Engineer: The target is a bacterial polymerase nucleotidyl transferase domain-containing protein, possibly just one domain of it: MASSDFLSDFPTRYEESIPLFTGEGCLPPGDFLPFRMEFERRFVESGDRVRRNSIYQGWNTHRHDLVRAGLPEAARQLLNGSYTTAKDSPGDIDIAVEVPLSGSRELASLTPDHPIVKLLLGPLMRPTYHCDAYPIYALPKADPSYSSVTVRAVEYWTKWFGRSRSGSPKGRLWATTGGLR

The starting design is a 66-residue minibinder: MSEELREEIDRLIREIEEVATEETRGLAHSFISIIELFRNPGTQEMGEEAAAVGEKAIELLREMNR

A model of the two together, with the target as the first chain:
């Protein structure tokens, strides 16, 4: 297992350029963390721009609300769904959000009413934010729950979001909660 | 924590998996992550919190299936 302090089960390297879509309409395999202008050109200012901008603004508001609730701006997000494909008019954006924890001390603060947890209720975020938003609880490697919580969650979301609908490997698109540079 | 509570938490996790649909499977997985986080200390108090999350998760998932 990786021993990095950077929530070691996330990729440590990212490509900043977004490649052309495959013939299936998905990103080719890789991990991409684009600059804001390139993201906007590829996913906001293309296709059904009214719909795509509406989703983008919802996601921007969701990220702002996560930071206000106490999530670090550097917390990473894995993006997926038809928004990250060539589909002209996607319905929403799917995101899996890194929630860094220092360990068991923070466990008690993760009650069902926790402001961050309430923003990560999957499809329930869709009406307000146009996002399906999910947590990846990122514990330190030394935490006894690291394997059962963090490693399994990272494996689940990176595998799930790294596959096309046909099951072929595809690219994974990343951002931070504070935004793109 | 008691063996009875441990078994109840296991049942709740199985029920979450059973209630989940393709649309809600990600949400179900995220609830299971919280349940695992809460039950890991092994104490009765945190096990009871894990079970409470499980019950709430099932209620929510069933409502979304309506």
């Amino acid at each position: 297992m990786a021993s990095s302090d950077f929530l070691s089960d996330f990729p440590t390297r990212y490509e900043e350029s977004i490649p052309l879509f495959t013939g299936e309409g998905c990103l080719p395999p890789g991990d991409f963390l684009p600059f804001r202008m390139e993201f906007e050109r590829r996913f906001v200012e293309s296709g059904d721009r009214v719909r795509r901008n509406s989703i983008y603004q919802g996601w921007n508001t969701h990220r702002h609300d996560l930071v206000r609730a106490g999530l670090p701006e550097a917390a990473r997000q894995l993006l997926n769904g038809s928004y990250t494909t060539a589909k002209d008019s996607p319905g929403d954006i799917d995101i899996a959000v890194e929630v860094p924890l220092s360990g068991s001390r923070e466990l008690a603060s993760l009650t069902p009413d926790h402001p961050i947890v309430k923003l990560l209720l999957g499809p329930l975020m869709r009406p307000t934010y146009h996002c399906d938003a999910y947590p990846i609880y990122a514990l330190p490697k030394a935490d006894p729950s690291y394997s059962s919580v963090t490693v399994r969650a990272v494996e689940y979301w990176t595998k799930w979001f790294g596959r096309s609908r046909s099951g072929s490997p595809k690219g994974r698109l990343w951002a931070t909660t504070g935004g793109l540079r | 924590m008691s063996e009875e509570l441990r078994e109840e938490i296991d049942r709740l996790i199985r029920e979450i998996e059973e209630v989940a649909t393709e649309e809600t499977r990600g949400l179900a997985h995220s609830f299971i992550s919280i349940i695992e986080l809460f039950r890991n200390p092994g104490t009765q108090e945190m096990g009871e919190e894990a079970a409470a999350v499980g019950e709430k998760a099932i209620e929510l998932l069933r409502e979304m299936n309506r």

How does it sit on the target?

Analyst: Every structure and binding change here is a computed prediction, not a laboratory measurement. The binder's second helix supplies most of the interface. Its Leu27 and Phe31 lie against target Leu121, His29 against target Ala153 and Tyr156, and Ser30 against target Pro135. Further along, binder Ile34, Leu37 and Phe38 cover a hydrophobic patch that includes target Leu107, Leu110 and Tyr137. Binder Glu23 forms a salt bridge with target Arg126, and the third helix adds nonpolar contacts alongside.

Engineer: Does the binder edit His29→Ile bring stronger predicted binding than the starting design?

Analyst: No, predicted binding weakens. The histidine ring rests on target Ala153 and Tyr156, whereas the variant has no reliable placement. A flat ring may suit that surface better than a branched aliphatic chain. The starting design remains the current lead.

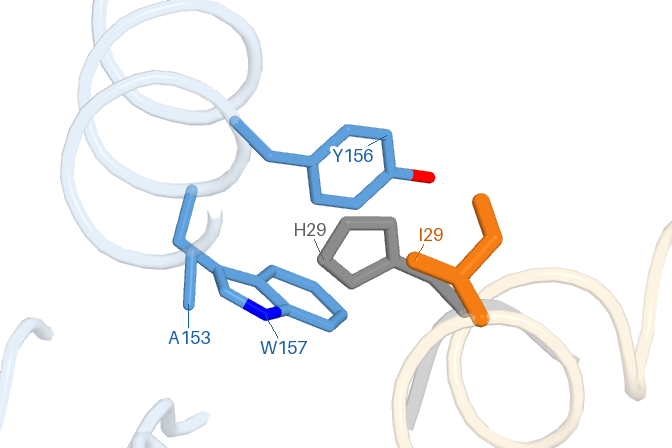
His29→Ile near target Ala153, Tyr156 and Trp157, with the old side chain gray, the new one orange and target residues blue. Here and below, any dashes link polar atoms that lie close in one sampled model; the text counts only contacts that most of the models share.

Engineer: If Gly26→Phe/Ser30→Met were made, would modelled binding suffer?

Analyst: Yes, it is expected to suffer. Binder Gly26 only grazes target Tyr134, Tyr156 and Trp157, and Ser30, one helical turn away, meets target Pro135. With both enlarged, the binding arrangement becomes uncertain. The helix may lie too close to the target for that much bulk, though neither edit can be blamed alone.

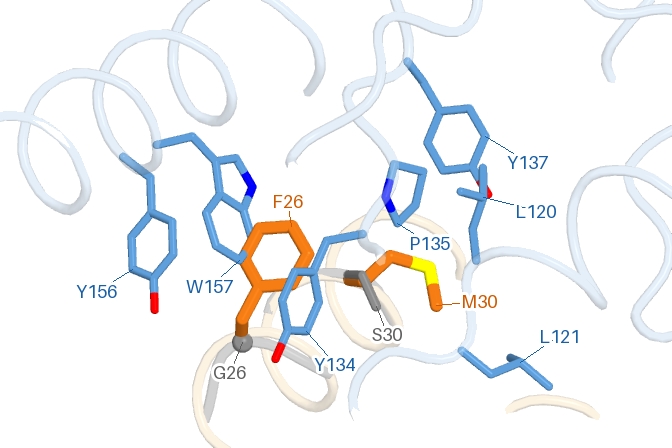
Gly26→Phe/Ser30→Met laid onto the earlier design's pose, near target Tyr134, Pro135, Tyr156 and Trp157.

Engineer: Can the Glu36→Asn variant out-bind the current lead in the predictions?

Analyst: No, it falls far short. Binder Glu36, on the second helix, merely brushes target Val149, yet with a shorter, neutral asparagine the binder cannot be placed confidently. That faint contact does not explain so large a loss.

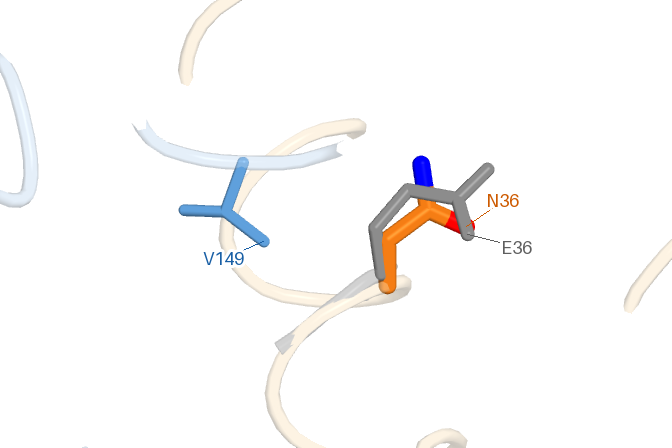
Glu36→Asn beside target Val149.

Engineer: Judge the His29→Ile/Pro41→Gly variant: does computed binding drop?

Analyst: Yes, it drops sharply, and no dependable pose emerges. Besides losing the ring at position 29, the binder gives up the proline that touches target Leu107. Glycine might loosen that end of the second helix, but its effect on its own is unknown.

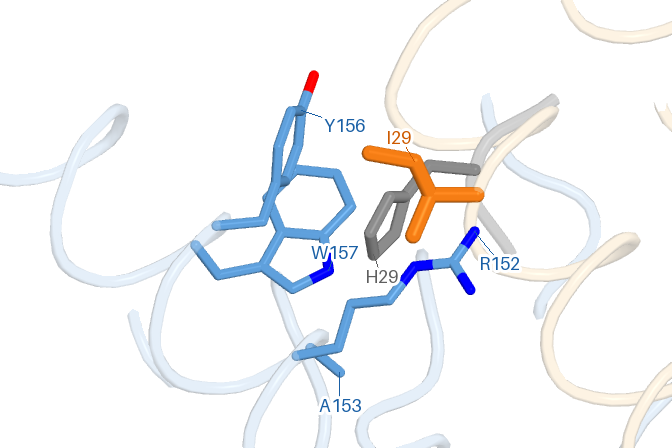
His29→Ile from this pair, near target Arg152, Ala153, Tyr156 and Trp157.

Engineer: Does Leu27→Asn/Glu36→Lys strengthen predicted binding?

Analyst: No, predicted binding weakens greatly. Binder Leu27 nestles against target Leu121 and Pro123, nonpolar partners poorly suited to an amide, and the lysine reverses the charge at position 36. Either could hurt, and the variant's placement is too uncertain to read new contacts. The starting design is still the current lead.

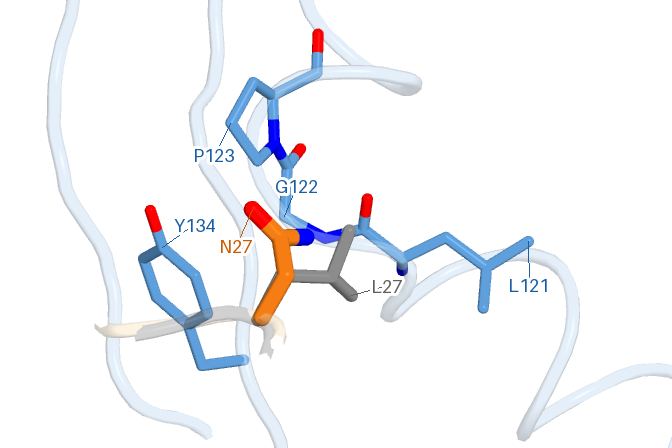
Leu27→Asn laid onto the earlier design's pose, near target Leu121, Gly122, Pro123 and Tyr134.

Engineer: If Leu37→Ile/Glu49→Lys were made, would modelled binding suffer?

Analyst: No, it is predicted to improve greatly, and both edits enter the current lead. Binder Ile37 keeps the leucine's contacts with target Leu107 and Val149, but trades target Leu139 for Tyr137. On the third helix, Glu49 has no steady partner, while Lys49 just reaches target Ala108.

Elsewhere, binder Phe38 gains target Ala108, while Leu27 leaves target Pro123 and Pro41 leaves target Leu107. Isoleucine branches closer to the backbone than leucine and may seat the helix better in the hydrophobic patch, but the lysine could contribute too.

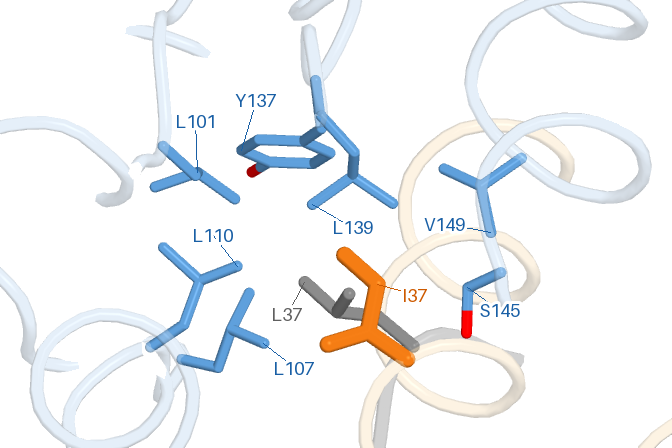
Leu37→Ile among target Leu107, Tyr137, Leu139 and Val149.

Engineer: Can the Ser30→His/Met46→Lys variant be expected to out-bind the current lead?

Analyst: No, it falls well short, with no trustworthy pose. In the current lead, binder Ser30 sits against target Pro135, and third-helix Met46 against target Ala108. Histidine may crowd the first site, while lysine brings a charge to a nonpolar contact at the second. Neither is kept.

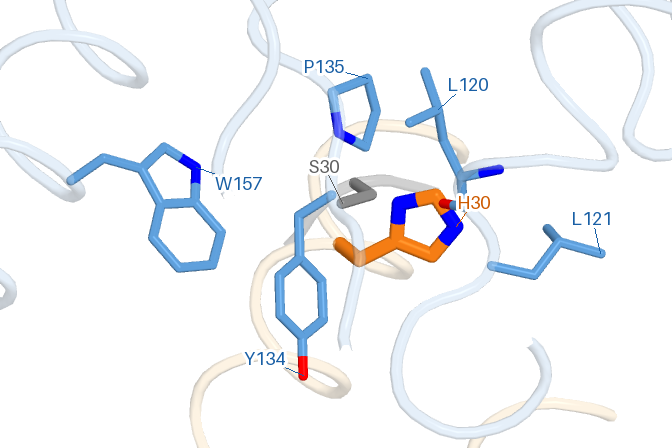
Ser30→His near target Leu121, Tyr134, Pro135 and Trp157.

Engineer: Judge the Phe31→Leu/Phe38→Ile variant: does predicted binding drop?

Analyst: Yes, it drops steeply. Binder Phe31 presses on target Leu121, but Leu31 only skims target Pro112. Likewise, Phe38 fits against target Ala108 and Leu110, whereas Ile38 hardly reaches them or Leu107. Binder Ser33 also loses target Tyr137. Both replacements are hydrophobic, so the likely shortfall is in reach and shape.

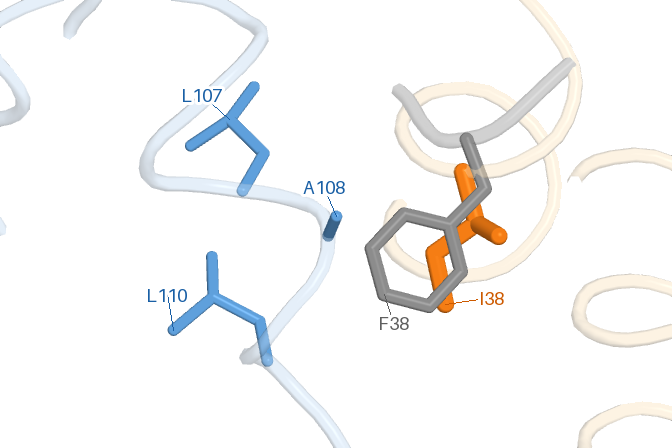
Phe38→Ile beside target Leu107, Ala108 and Leu110.

Engineer: Does Phe38→His bring stronger computed binding than the current lead?

Analyst: Yes, stronger binding is predicted, and this variant becomes the current lead. Binder His38 stays against target Ala108 and replaces packing on target Leu110 with a hydrogen bond to that residue's backbone. Histidine keeps a flat ring while offering nitrogens that can pair with a loop's exposed backbone. However, binder Glu23 also gains target Pro123, and His29 now touches and hydrogen bonds to target Arg152, so the benefit may come partly from a wider adjustment.

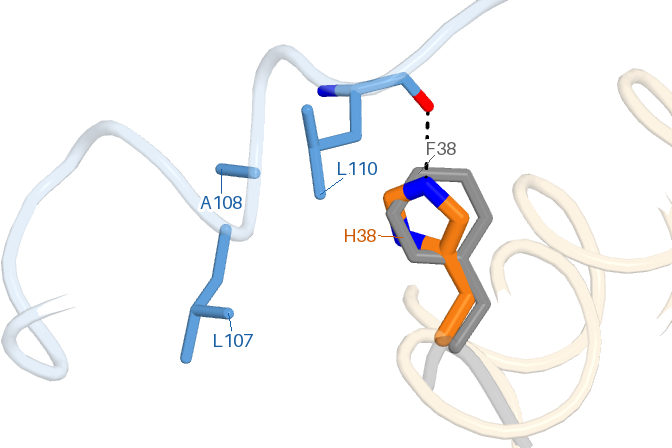
Phe38→His beside target Leu107, Ala108 and Leu110.

Engineer: If Ser30→Gln/His38→Tyr were made, would predicted binding suffer?

Analyst: Yes, it would suffer badly, and the binder's position becomes uncertain. Tyrosine is probably too long to reproduce histidine's bond to the target Leu110 backbone, and glutamine again puts a larger side chain by target Pro135. Their effects cannot be separated.

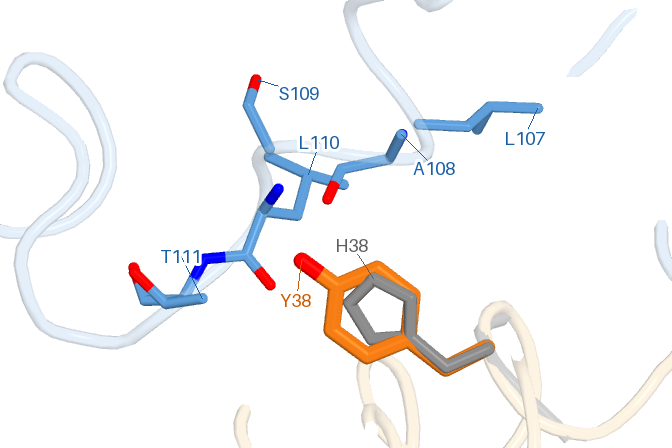
His38→Tyr laid onto the earlier design's pose, near target Leu107, Ala108, Ser109, Leu110 and Thr111.

Engineer: Can the His29→Trp/Ile32→Asp variant out-bind the current lead, as modelled?

Analyst: No, it falls short. Binder Trp29 still covers target Arg152, Ala153 and Tyr156, but lacks histidine's hydrogen bond to the arginine. Binder Ile32 lightly touches that arginine, while Asp32 finds no steady partner despite its complementary charge.

Although binder Lys49 gains packing on target Ala108, binder Arg25, Ser33 and Ile34 lose target Trp160, Tyr137 and Leu110, respectively. The large indole may displace the helix, or aspartate, a poor helix former, may unsettle it.

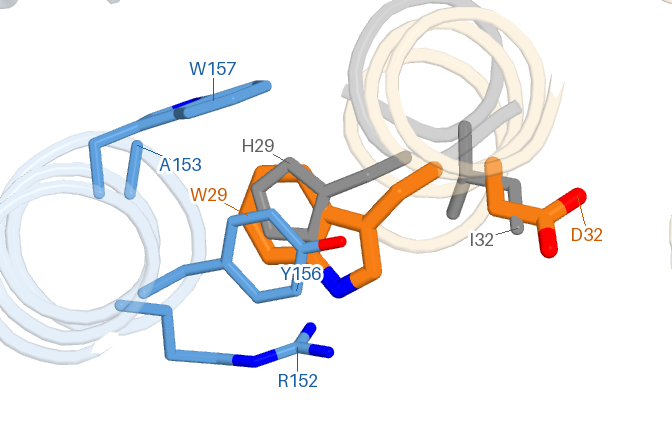
His29→Trp/Ile32→Asp near target Arg152, Ala153, Tyr156 and Trp157.

Engineer: Judge the His29→Phe/Pro41→Arg variant: does modelled binding drop?

Analyst: No, it climbs, and both edits join the current lead. Binder Phe29 gives up the hydrogen bond to target Arg152, but keeps its packing there and on Ala153 and Tyr156, and adds target Trp157. Binder Pro41 has no steady contact by now, whereas Arg41 forms a salt bridge with target Asp143, lies along Pro144 and hydrogen bonds to Ser145.

Binder Glu36 also gains a backbone hydrogen bond with target Ser145, while Glu23 loses target Pro123. A phenyl ring plausibly suits the aromatic patch, and a long cation the acidic loop, so neither gets sole credit.

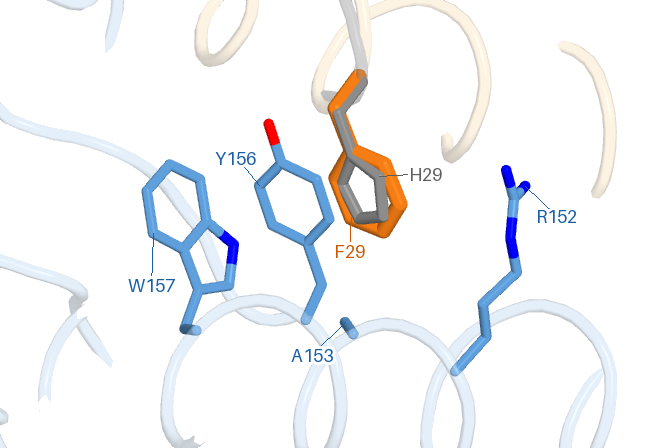
His29→Phe near target Arg152, Ala153, Tyr156 and Trp157.

Engineer: Does Arg25→Val/Ser30→Ile give stronger predicted binding?

Analyst: No, predicted binding weakens. Binder Arg25 lies against target Trp160, while the short valine only grazes target Tyr156. Binder Ile30 keeps target Pro135 and adds Tyr134, so a larger residue can fit there, and binder Leu27 gains target Leu124. But binder Phe31, Ser33 and Ile34 lose target Pro112, Tyr137 and Val117, respectively. The cost may lie in a shifted helix or in losing arginine's contact with an aromatic ring.

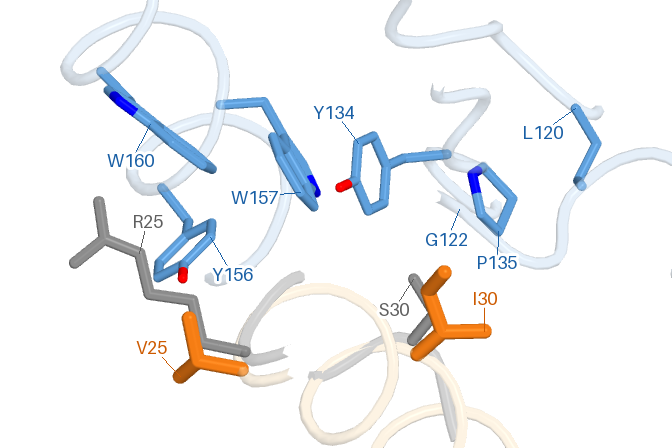
Arg25→Val/Ser30→Ile near target Tyr134, Pro135, Tyr156 and Trp160.

Engineer: If Ile37→Ala/Asn40→Asp were made, would computed binding suffer?

Analyst: Yes, it is expected to suffer. Binder Ile37 now fills the space among target Leu107, Tyr137, Leu139 and Val149, where alanine makes only glancing contacts. Binder Asn40 hydrogen bonds to target Ser145 and Ser148, but aspartate, lacking the amide donor, holds neither.

Binder Ile34 and His38 pick up target Leu107, and Glu36 trades its bond with target Ser145 for a salt bridge to target Arg152. Meanwhile, binder Ser33 and Ile34 lose target Tyr137 and Val117. The gains apparently do not make up for the losses.

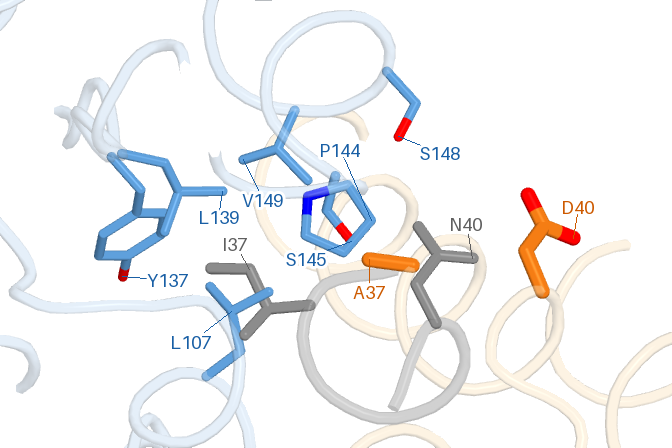
Ile37→Ala/Asn40→Asp near target Leu107, Tyr137, Ser145, Ser148 and Val149.

Engineer: Can the Arg25→Glu/His38→Phe variant out-bind the current lead in the predictions?

Analyst: No, it roughly ties, so the current lead stays. Binder Glu25 loses the arginine's contact with target Trp160 and only brushes Tyr156. Binder Phe38 cannot hydrogen bond to the target backbone, but adds target Leu107 to Ala108 and Leu110. Binder Ile34, Glu36 and Arg41 also lose contacts with target Val117, Ser145 and Pro144, respectively. The contacts do not readily explain a tie, which suggests that neither Arg25 nor the histidine's bond is indispensable here.

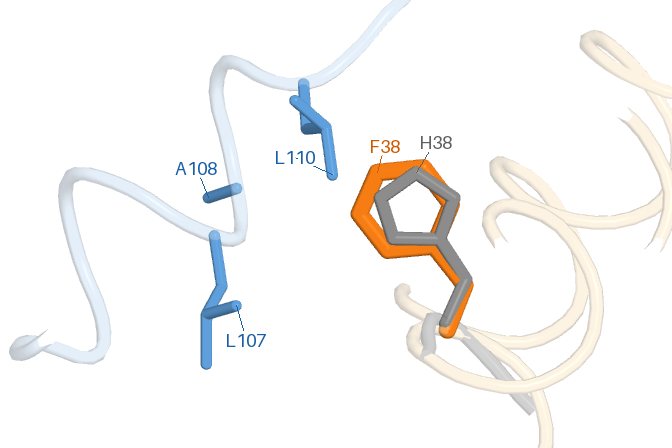
His38→Phe beside target Leu107, Ala108 and Leu110.

Engineer: Which design comes out best overall?

Analyst: The one carrying His29→Phe/Leu37→Ile/Phe38→His/Pro41→Arg/Glu49→Lys. It has a confidently modelled interface and is predicted to bind far better than the start: MSEELREEIDRLIREIEEVATEETRGLAFSFISIIEIHRNRGTQEMGEKAAAVGEKAIELLREMNR

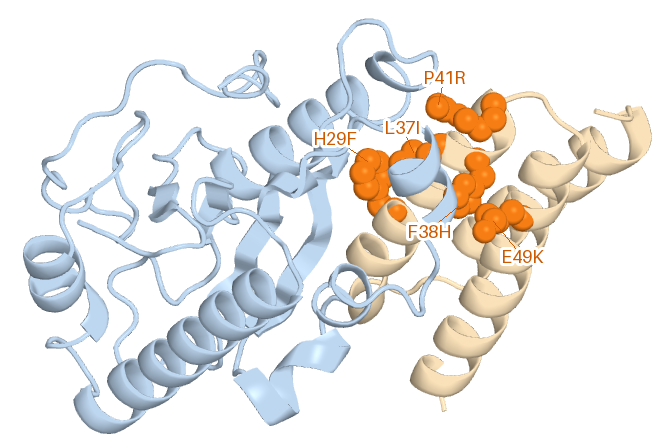
The final complex, with the target pale blue, the binder pale orange and side chains that differ from the start as orange spheres.

Engineer: What does this target want from a binder?

Analyst: The predictions favor a closely seated helix with a hydrophobic middle. Binder Phe31 covers target Pro112 and Leu121, while branched Ile34 and Ile37 flank target Tyr137. A modest ring suits binder position 29, with phenylalanine reaching target Tyr156 and Trp157. At position 38, histidine can bond to the target Leu110 backbone, though phenylalanine remains plausible.

Around that middle, they favor polar partners: binder Glu23 for target Arg126, Asn40 for target Ser145 and Ser148, and Arg41 for target Asp143. On the third helix, Lys49 bonds to the target Ala108 backbone and Lys56 pairs with target Asp113, while binder Met46, Val53, Leu60 and Met64 extend the nonpolar surface.

They disfavor isoleucine at binder position 29 and asparagine in place of Glu36. More tentatively, since the evidence comes from paired edits, they argue against enlarging Gly26 or Ser30, making Leu27 polar, shrinking Phe31 or Ile37, making Asn40 acidic, or putting isoleucine or tyrosine at position 38.